User: The target is a phage head closure protein. What site does this antibody Fv face?

Target: MKAGQLRDRITILKREITQKPHGGEKYSWKDFITVRATVKFASGKYEETNMEYAHNQVNKVTIYYRSAIKREMRVRYNNEVYQINSINPDQANNMMTLTIELVNE

Starting Fv: VH: QITLKESGPTLVKPTQTLTLTCTFSGFSSGVSELEASWIRQPPGKALEWLALIDKNGFKRNNPSLKSRLTVTKDTSKNQVVLTMTNMDPVDTATYYCARVSDSENFDYWGQGTLVTVSS VL: DIQMTQSPSSLSTSVGDRVTITCRASQGISKNLAWYQQKPGKAPKLLIYEAKKLQSGVASRFSGSGSGTDFTFTISSLQPEDVATYFCQQLDWPFFTFGQGTKLEIK

Predicted complex (target, then binder):
């Protein structure tokens, strides 16, 4: 497999806990690793109220297999953040596919 | 404290199969929780990555050598084993094992073992 | 396949001098680059990962910079114990490749 076959890049985010100056804890998402990827867009459902084109929302990301990427991490692509719903390894090809969903927080 | 040690033959004849063993010690986890790699360096030349086996037993081989390489773990002996078939004089090198960090850097290396392939 | 080209191939300089070594990737590798030090007869030692992050236990005179295709490794003030060969490694594509190395000597 050639590097050029993965034409996109995604950034994996990892949660980090930091202390606030006045006590307590602040949770943030930090860049963990940026990797080559193939991105697949979802076929979206349409609302019947108006004719709307499906928003180009990423549904799946295929990357080279990395055991360090965990389900509790997040994906940033084109300045949008996604949660990871599942990780499906493809051992024969040393790949894995992340099924992702846009985070609305 | 934390060490990796390569062991195996130092002299191999052409066409023979090389088997090298990497023994891990001083890690808080056993080898089943570690990602390991083999790298070689011909005398006076650049390092060449050979193979990797991850925490889940998934394997990755250098595609130029993939049919010749087998990497396995022996968790009962805390070891990672490299087998390389059909050795040739151009395979003469120092062979290293290394631990692979979560970021895929080689952060702990063995001392290396020189393997000479000649008649 | 991603080739890594280092320059210079060798360098001779004085204790206390600033040392700069460069590494170029044949295609973009983001920040997925590491720097290693190898002393004669010894295994390589990881110094820098993710292009600029210092490995634990490594002296602060070592640093790295760059992203994409062009990367720089710097020793701010050369010490006698820094005599070694230094090389880069790309980790962007999963079939890892190394630079040919830069041999550093003291005049």
């Amino acid at each position: 497999m050639k590097a050029g076959q993965l034409r996109d890049r995604i950034t994996i985010l990892k949660r980090e806990i930091t202390q606030k100056p006045h006590g307590g804890e602040k949770y943030s998402w930090k860049d963990f690793i940026t990797v080559r990827a193939t991105v697949k867009f979802a076929s979206g459902k349409y609302e019947e109220t108006n004719m709307e084109y499906a928003h180009n929302q990423v549904n799946k990301v295929t990357i080279y297999y990395r055991s360090a990427i965990k389900r509790e991490m997040r994906v940033r692509y084109n300045n949008e953040v996604y949660q990871i719903n599942s990780i499906n390894p493809d051992q024969a090809n040393n790949m894995m596919t992340l099924t992702i969903e846009l985070v609305n927080e | 404290q934390i060490t990796l040690k390569e062991s195996g033959p130092t002299l191999v004849k052409p066409t023979q199969t090389l088997t090298l063993t990497c023994t891990f010690s001083g890690f808080s986890s056993g080898v089943s929780e570690l990602e390991a790699s083999w790298i070689r360096q011909p005398p006076g030349k650049a390092l060449e990555w050979l193979a990797l086996i991850d925490k889940n037993g998934f394997k990755r081989n250098n595609p130029s050598l993939k049919s010749r390489l087998t990497v396995t773990k022996d968790t009962s002996k805390n070891q990672v084993v490299l087998t390389m078939t059909n050795m040739d004089p151009v395979d003469t090198a120092t062979y290293y094992c290394a631990r692979v960090s979560d970021s895929e850097n080689f952060d702990y290396w063995g001392q290396g073992t020189l393997v000479t392939v000649s008649s | 396949d991603i080739q890594m080209t280092q320059s210079p191939s060798s360098l001779s300089t004085s204790v206390g001098d600033r040392v700069t070594i460069t590494c170029r990737a044949s295609q973009g590798i983001s920040k997925n680059l590491a720097w290693y030090q190898q002393k004669p007869g010894k295994a390589p030692k990881l110094l820098i990962y993710e292009a600029k992050k210092l490995q634990s236990g490594v002296a602060s005179r070592f640093s790295g910079s760059g992203s994409g295709t062009d990367f720089t490794f710097t020793i701010s003030s050369l010490q006698p114990e820094d005599v070694a060969t230094y090389f880069c490694q790309q980790l962007d594509w999963p079939f890892f490749t190394f630079g040919q190395g830069t041999k550093l000597e003291i005049k």

Model: The site spans target strands carrying Arg9, Phe32 to Arg36 and Tyr64, the loop from Tyr65 to Ala68, and the N-terminus. Numbering is sequential along each chain. All structures and rankings here are computed predictions, untested by experiment.

User: What does light-chain I29Q/W93I do?

Model: Ile29 grazes target Arg9, while Trp93 covers the target's N-terminus and Arg36. The design ranks far lower than the start. No reliable pose emerges, so neither substitution can be singled out.

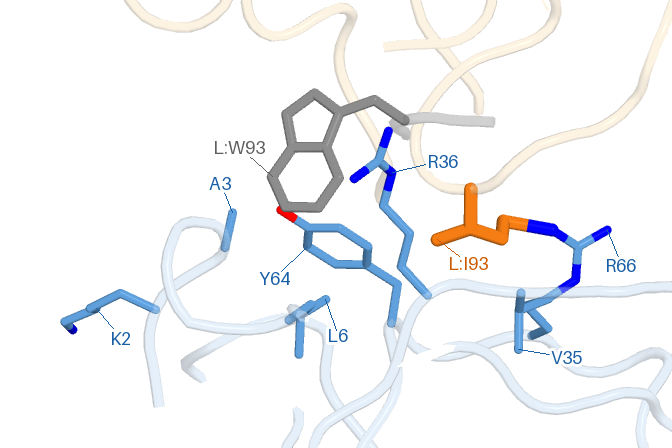
Light-chain W93I is shown near target Ala3 and Arg36, with the old side chain gray, the new orange and target residues blue. Each close-up shows one of several predicted models, with close polar atoms joined by dashes; some don't hold up in repeat predictions, and the text doesn't count them.

User: And heavy-chain N56H/E104Y?

Model: Asn56 hydrogen-bonds to target Tyr65, and Glu104 forms a salt bridge with target Arg66. This pair also ranks far lower, without a dependable pose. Losing either polar contact could be responsible.

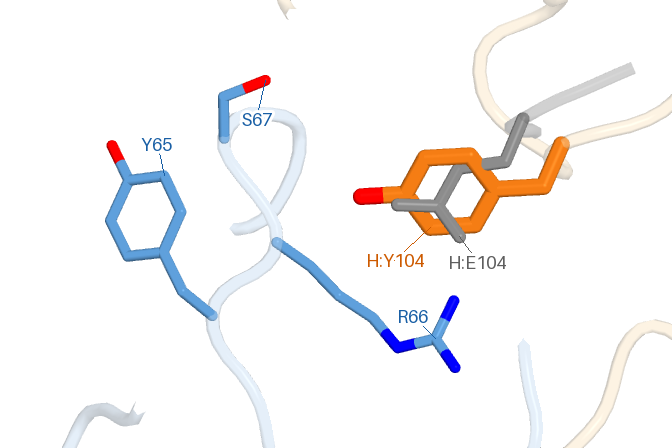
Heavy-chain E104Y is shown near target Arg66.

User: What about heavy-chain F58Y with light-chain D92S?

Model: Phe58 rests against target Tyr65, Pro89 and Gln91; Asp92 pairs with target Arg9 and Arg36. The ranking is far lower and the placement uncertain. Serine cannot form those salt bridges, which may contribute.

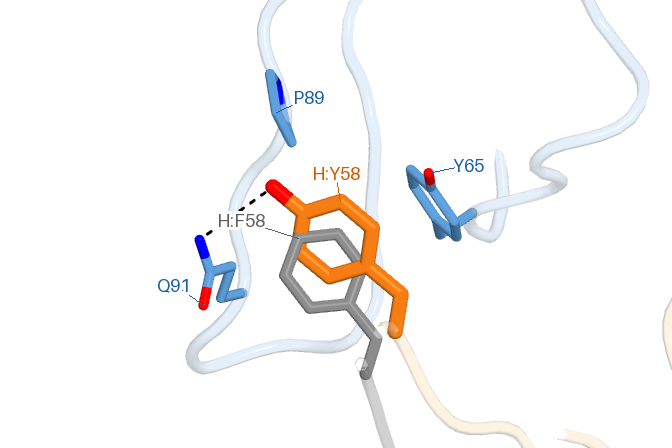
Heavy-chain F58Y appears with target Tyr65, Pro89 and Gln91.

User: Light-chain D92Y alone?

Model: Replacing that arginine-pairing aspartate ranks lower. Tyr92 hydrogen-bonds to target Arg9 and lies along target Thr34 to Arg36, but the added surface apparently cannot make up for the charge.

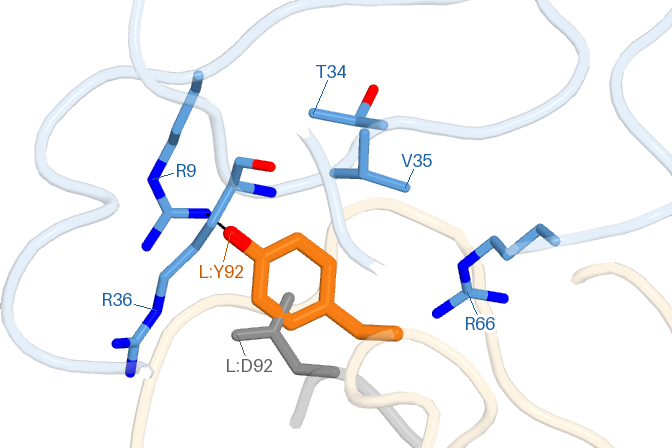
Light-chain D92Y appears with target Arg9 and Arg36.

User: How does heavy-chain N56W/F58T fare?

Model: Both original residues contact target Tyr65. The design ranks far lower and finds no convincing pose, perhaps because it disturbs a hydrogen bond and aromatic packing together.

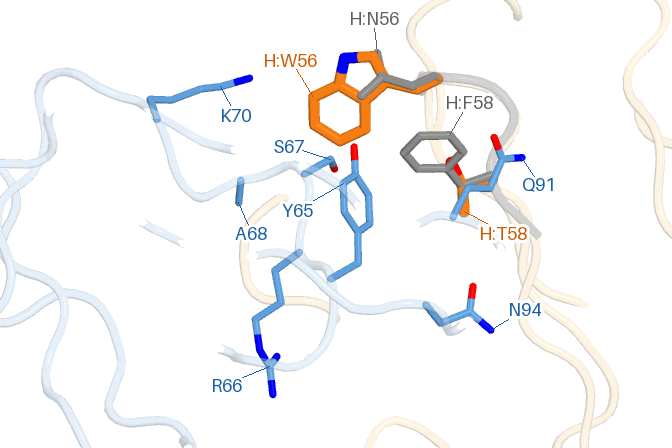
Heavy-chain N56W/F58T is overlaid on the earlier pose near target Tyr65.

User: Heavy-chain R60V with light-chain S30D?

Model: Arg60 only brushes target Tyr65, as Ser30 does target Arg9 and Thr34. The result ranks lower, with no trustworthy pose. Such faint contacts do not explain the drop.

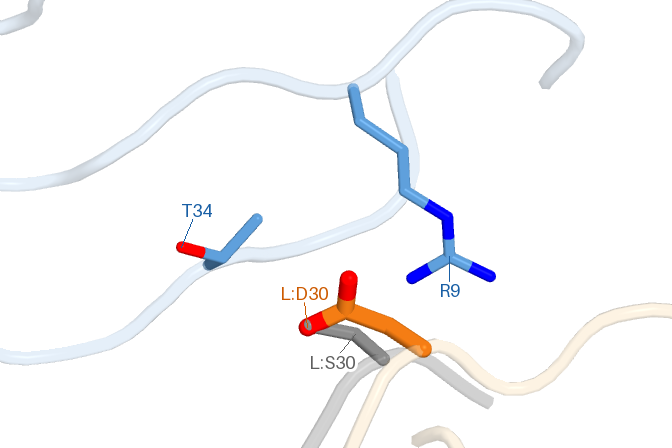
Light-chain S30D is drawn with target Arg9 and Thr34.

User: Heavy-chain E35D with light-chain W93D?

Model: Glu35 scarcely reaches target Ser67; Trp93 covers the target's N-terminus and Arg36. This ranks higher and becomes the current lead. Asp35 hydrogen-bonds to Ser67 and Asp93 forms a salt bridge with Arg36, although light-chain Gln27 loses its bond to that arginine. Either new contact could account for the gain.

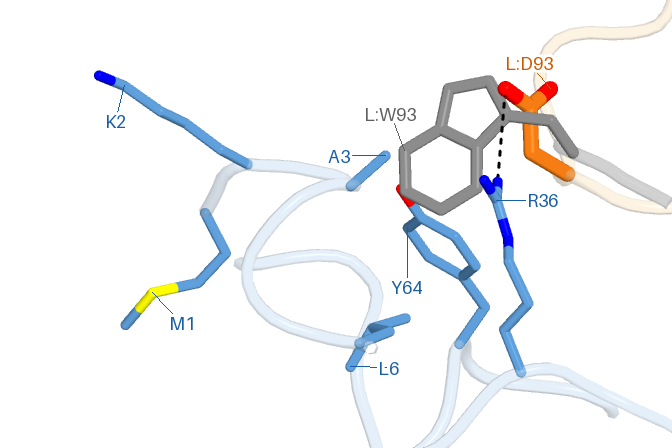
Light-chain W93D is drawn with target Met1, Ala3 and Arg36.

User: From there, heavy-chain S103Y with light-chain D93W?

Model: Ser103 grazes target Phe32, and Asp93 holds its new salt bridge. The design ranks higher, so both substitutions join Asp35 in the current lead. Tyr103 leans on Phe32, Trp93 returns to the target's N-terminus, and heavy-chain Lys55 gains a hydrogen bond to target Ser67. Aromatic packing plausibly helps, though each substitution's share is unknown.

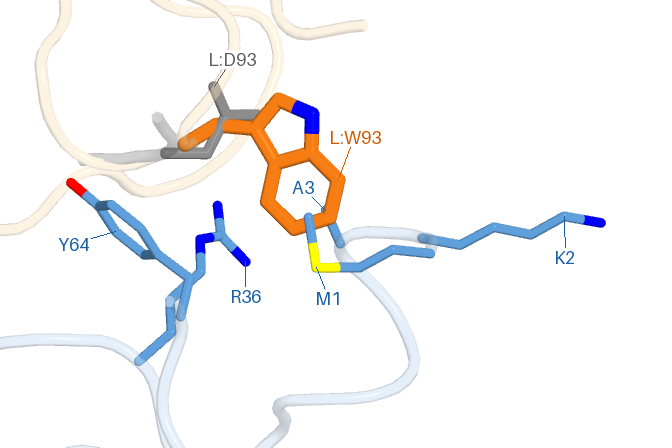
Light-chain D93W is shown with target Met1, Lys2 and Ala3.

User: What happens with light-chain I29V/D92M?

Model: Ile29 lightly touches target Arg9, and Asp92 bridges that arginine and target Arg36. This ranks far lower than the current lead. Val29 makes no lasting contact, while Met92 lies against target Arg9, Thr34 and Val35. As with tyrosine, packing seems a poor replacement for charge.

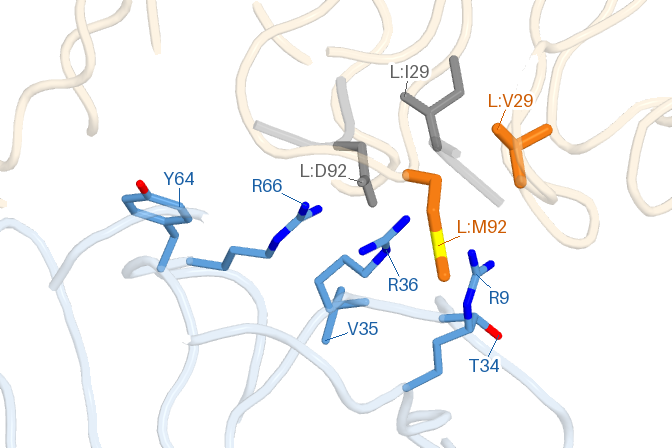
Light-chain I29V/D92M appears near target Arg9, Thr34 and Arg36.

User: Heavy-chain Y103T?

Model: Tyr103 sits against target Phe32. With threonine, the design ranks lower. Thr103 still reaches Phe32, but heavy-chain Lys55 loses its bond to target Ser67. The larger ring probably seats this region better.

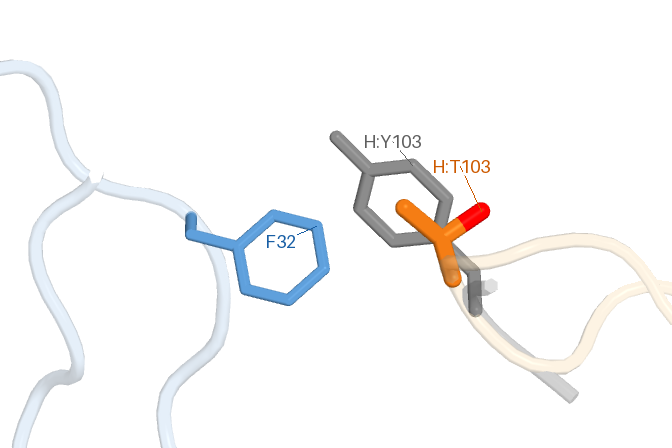
Heavy-chain Y103T is shown beside target Phe32.

User: And light-chain I29L/F95W?

Model: Ile29 skims target Arg9, and Phe95 contacts target Met1. The pair ranks lower. Leu29 stays peripheral, Trp95 meets target Asn94 instead, and light-chain Pro94 also leaves Met1, suggesting that extra bulk shifts the loop.

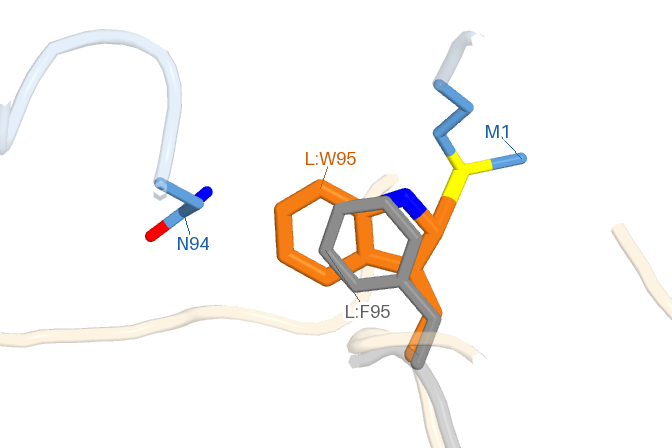
Light-chain F95W appears with target Met1 and Asn94.

User: What about light-chain N32V?

Model: Asn32 hydrogen-bonds to the backbone of target Thr34. This single substitution ranks far lower, leaving the pose unresolved. Valine's side chain cannot make that bond, which is likely an important anchor.

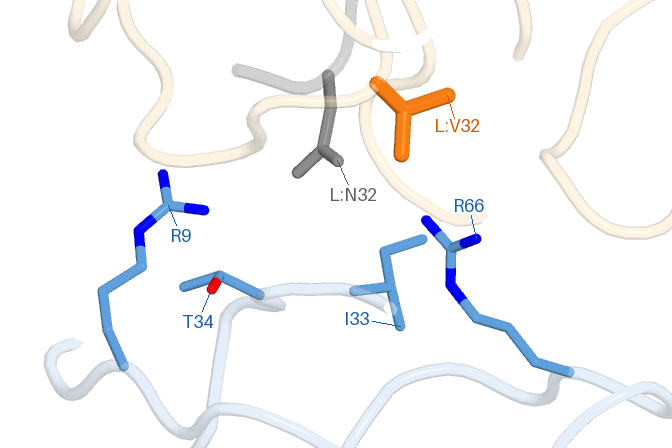
Light-chain N32V is overlaid on the earlier pose near target Thr34.

User: Light-chain G28W/F95L?

Model: The Gly28 backbone bonds to target Arg9 and Arg36; Phe95 touches target Met1. The ranking is lower. Trp28 keeps those bonds and adds packing against Arg9, while Leu95 has no stable partner. These contacts leave the cause unclear.

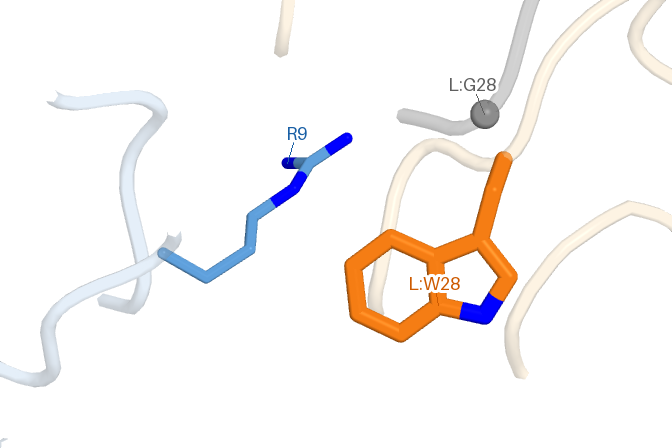
Light-chain G28W is drawn beside target Arg9.

User: Light-chain F95I by itself?

Model: Replacing the ring that meets target Met1 leaves the ranking about level, and the current lead stays. Ile95 makes no persistent contact, while light-chain Trp93 gains target Tyr64. The ring's contact therefore looks dispensable.

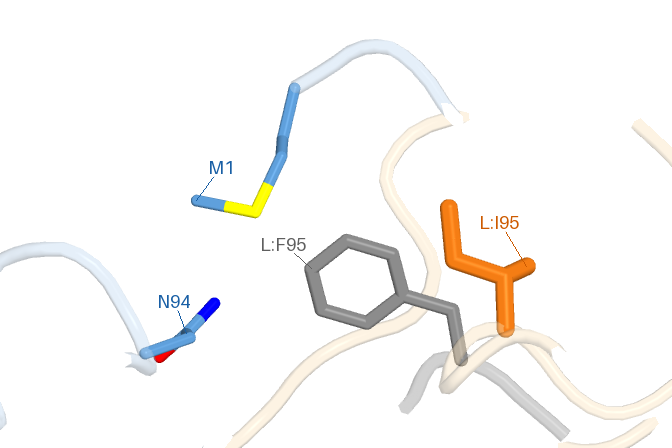
Light-chain F95I is shown with target Met1 and Asn94.

User: Heavy-chain D35Y with light-chain E50W?

Model: Asp35 hydrogen-bonds to target Ser67; Glu50 brushes target Phe32 and Ile33. This design ranks lower. Trp50 settles against Ile33, but Tyr35 only grazes Ser67, and heavy-chain Lys55 loses its bond there too. The polar losses may outweigh the new packing.

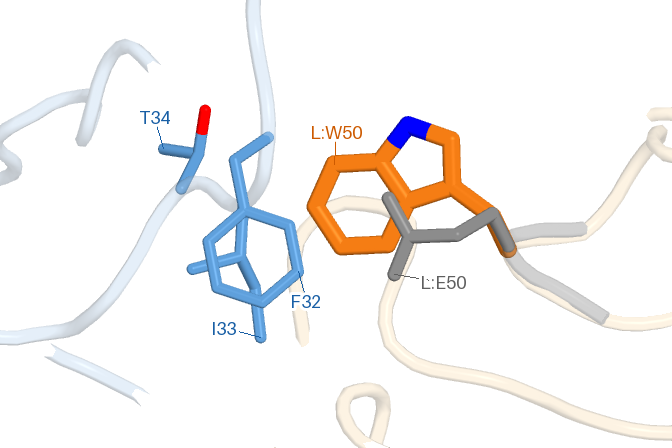
Light-chain E50W appears near target Phe32 and Ile33.

User: How about heavy-chain D54E/F58Y?

Model: Asp54 contacts target Ser67, and Phe58 lies against target Tyr65, Gln91 and Asn94. Though conservative, the pair ranks far lower. Glu54 moves to Tyr65, Tyr58 lacks the Asn94 contact, and heavy-chain Asp35 and Lys55 lose their bonds to Ser67. This patch may have little room for longer side chains.

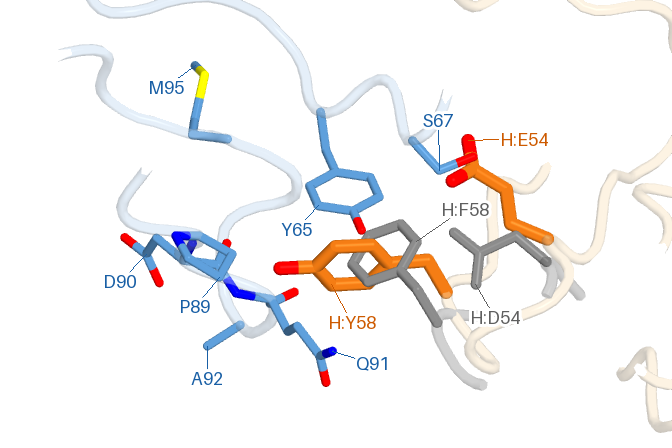
Heavy-chain D54E/F58Y is drawn with target Tyr65, Ser67 and Gln91.

User: Light-chain L91Y?

Model: Leu91 bonds through its backbone to target Tyr64 and Arg66. Tyrosine ranks higher and enters the current lead. It keeps only the Arg66 bond, but the heavy-chain Tyr103 backbone now also bonds to Arg66, and light-chain Asn32 meets target Ile33. The benefit may be indirect, through repositioning of neighboring loops.

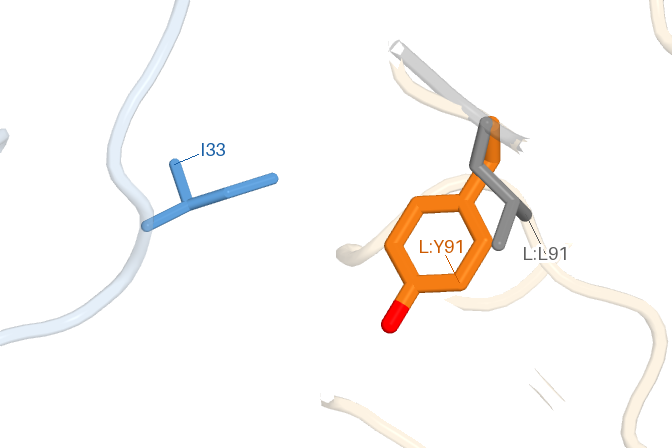
Light-chain L91Y is shown near target Ile33.

User: And heavy-chain D54A/E104K?

Model: Asp54 now hydrogen-bonds to target Tyr65 and touches target Ser67, while Glu104 pairs with target Arg66. The design ranks far lower, with no reliable placement. Lysine could repel Arg66, and alanine cannot keep the hydrogen bond; either may matter.

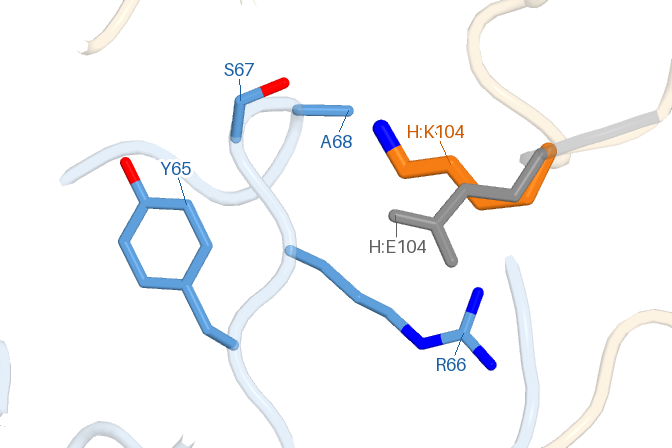
Heavy-chain E104K is overlaid on the earlier pose near target Arg66.

User: Which design is best overall?

Model: The one carrying heavy-chain E35D/S103Y and light-chain L91Y, with light-chain Trp93 restored. It ranks far higher than the start, and its interface is confidently predicted.

Final Fv: VH: QITLKESGPTLVKPTQTLTLTCTFSGFSSGVSELDASWIRQPPGKALEWLALIDKNGFKRNNPSLKSRLTVTKDTSKNQVVLTMTNMDPVDTATYYCARVSDYENFDYWGQGTLVTVSS VL: DIQMTQSPSSLSTSVGDRVTITCRASQGISKNLAWYQQKPGKAPKLLIYEAKKLQSGVASRFSGSGSGTDFTFTISSLQPEDVATYFCQQYDWPFFTFGQGTKLEIK

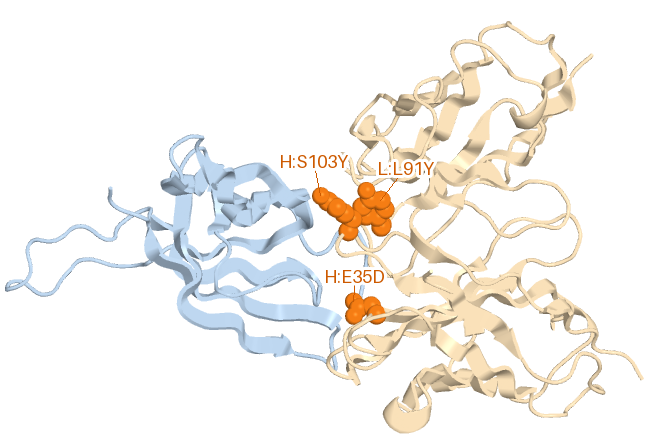
The final complex shows the target pale blue, the binder pale orange and side chains differing from the start as orange spheres.

User: What does this target want from a binder?

Model: The predictions favor acids facing its arginines: light-chain Asp92 at target Arg9 and Arg36 and, judging only from paired substitutions, heavy-chain Glu104 at target Arg66. They also favor short hydrogen-bonding side chains, most clearly light-chain Asn32 at the target Thr34 backbone, and probably heavy-chain Asp35, Asp54 and Asn56 around target Tyr65 and Ser67.

Aromatic rings suit heavy-chain position 103, against target Phe32, and light-chain position 91. Heavy-chain Phe58 and light-chain Trp93 supply further packing, though neither is varied alone, and light-chain position 95 tolerates isoleucine. For predicted binding, avoid trading the light-chain Asp92 charge or Asn32 hydrogen bond for hydrophobic surface, and be wary of positive charge facing target Arg66 or added bulk around target Tyr65 and Ser67.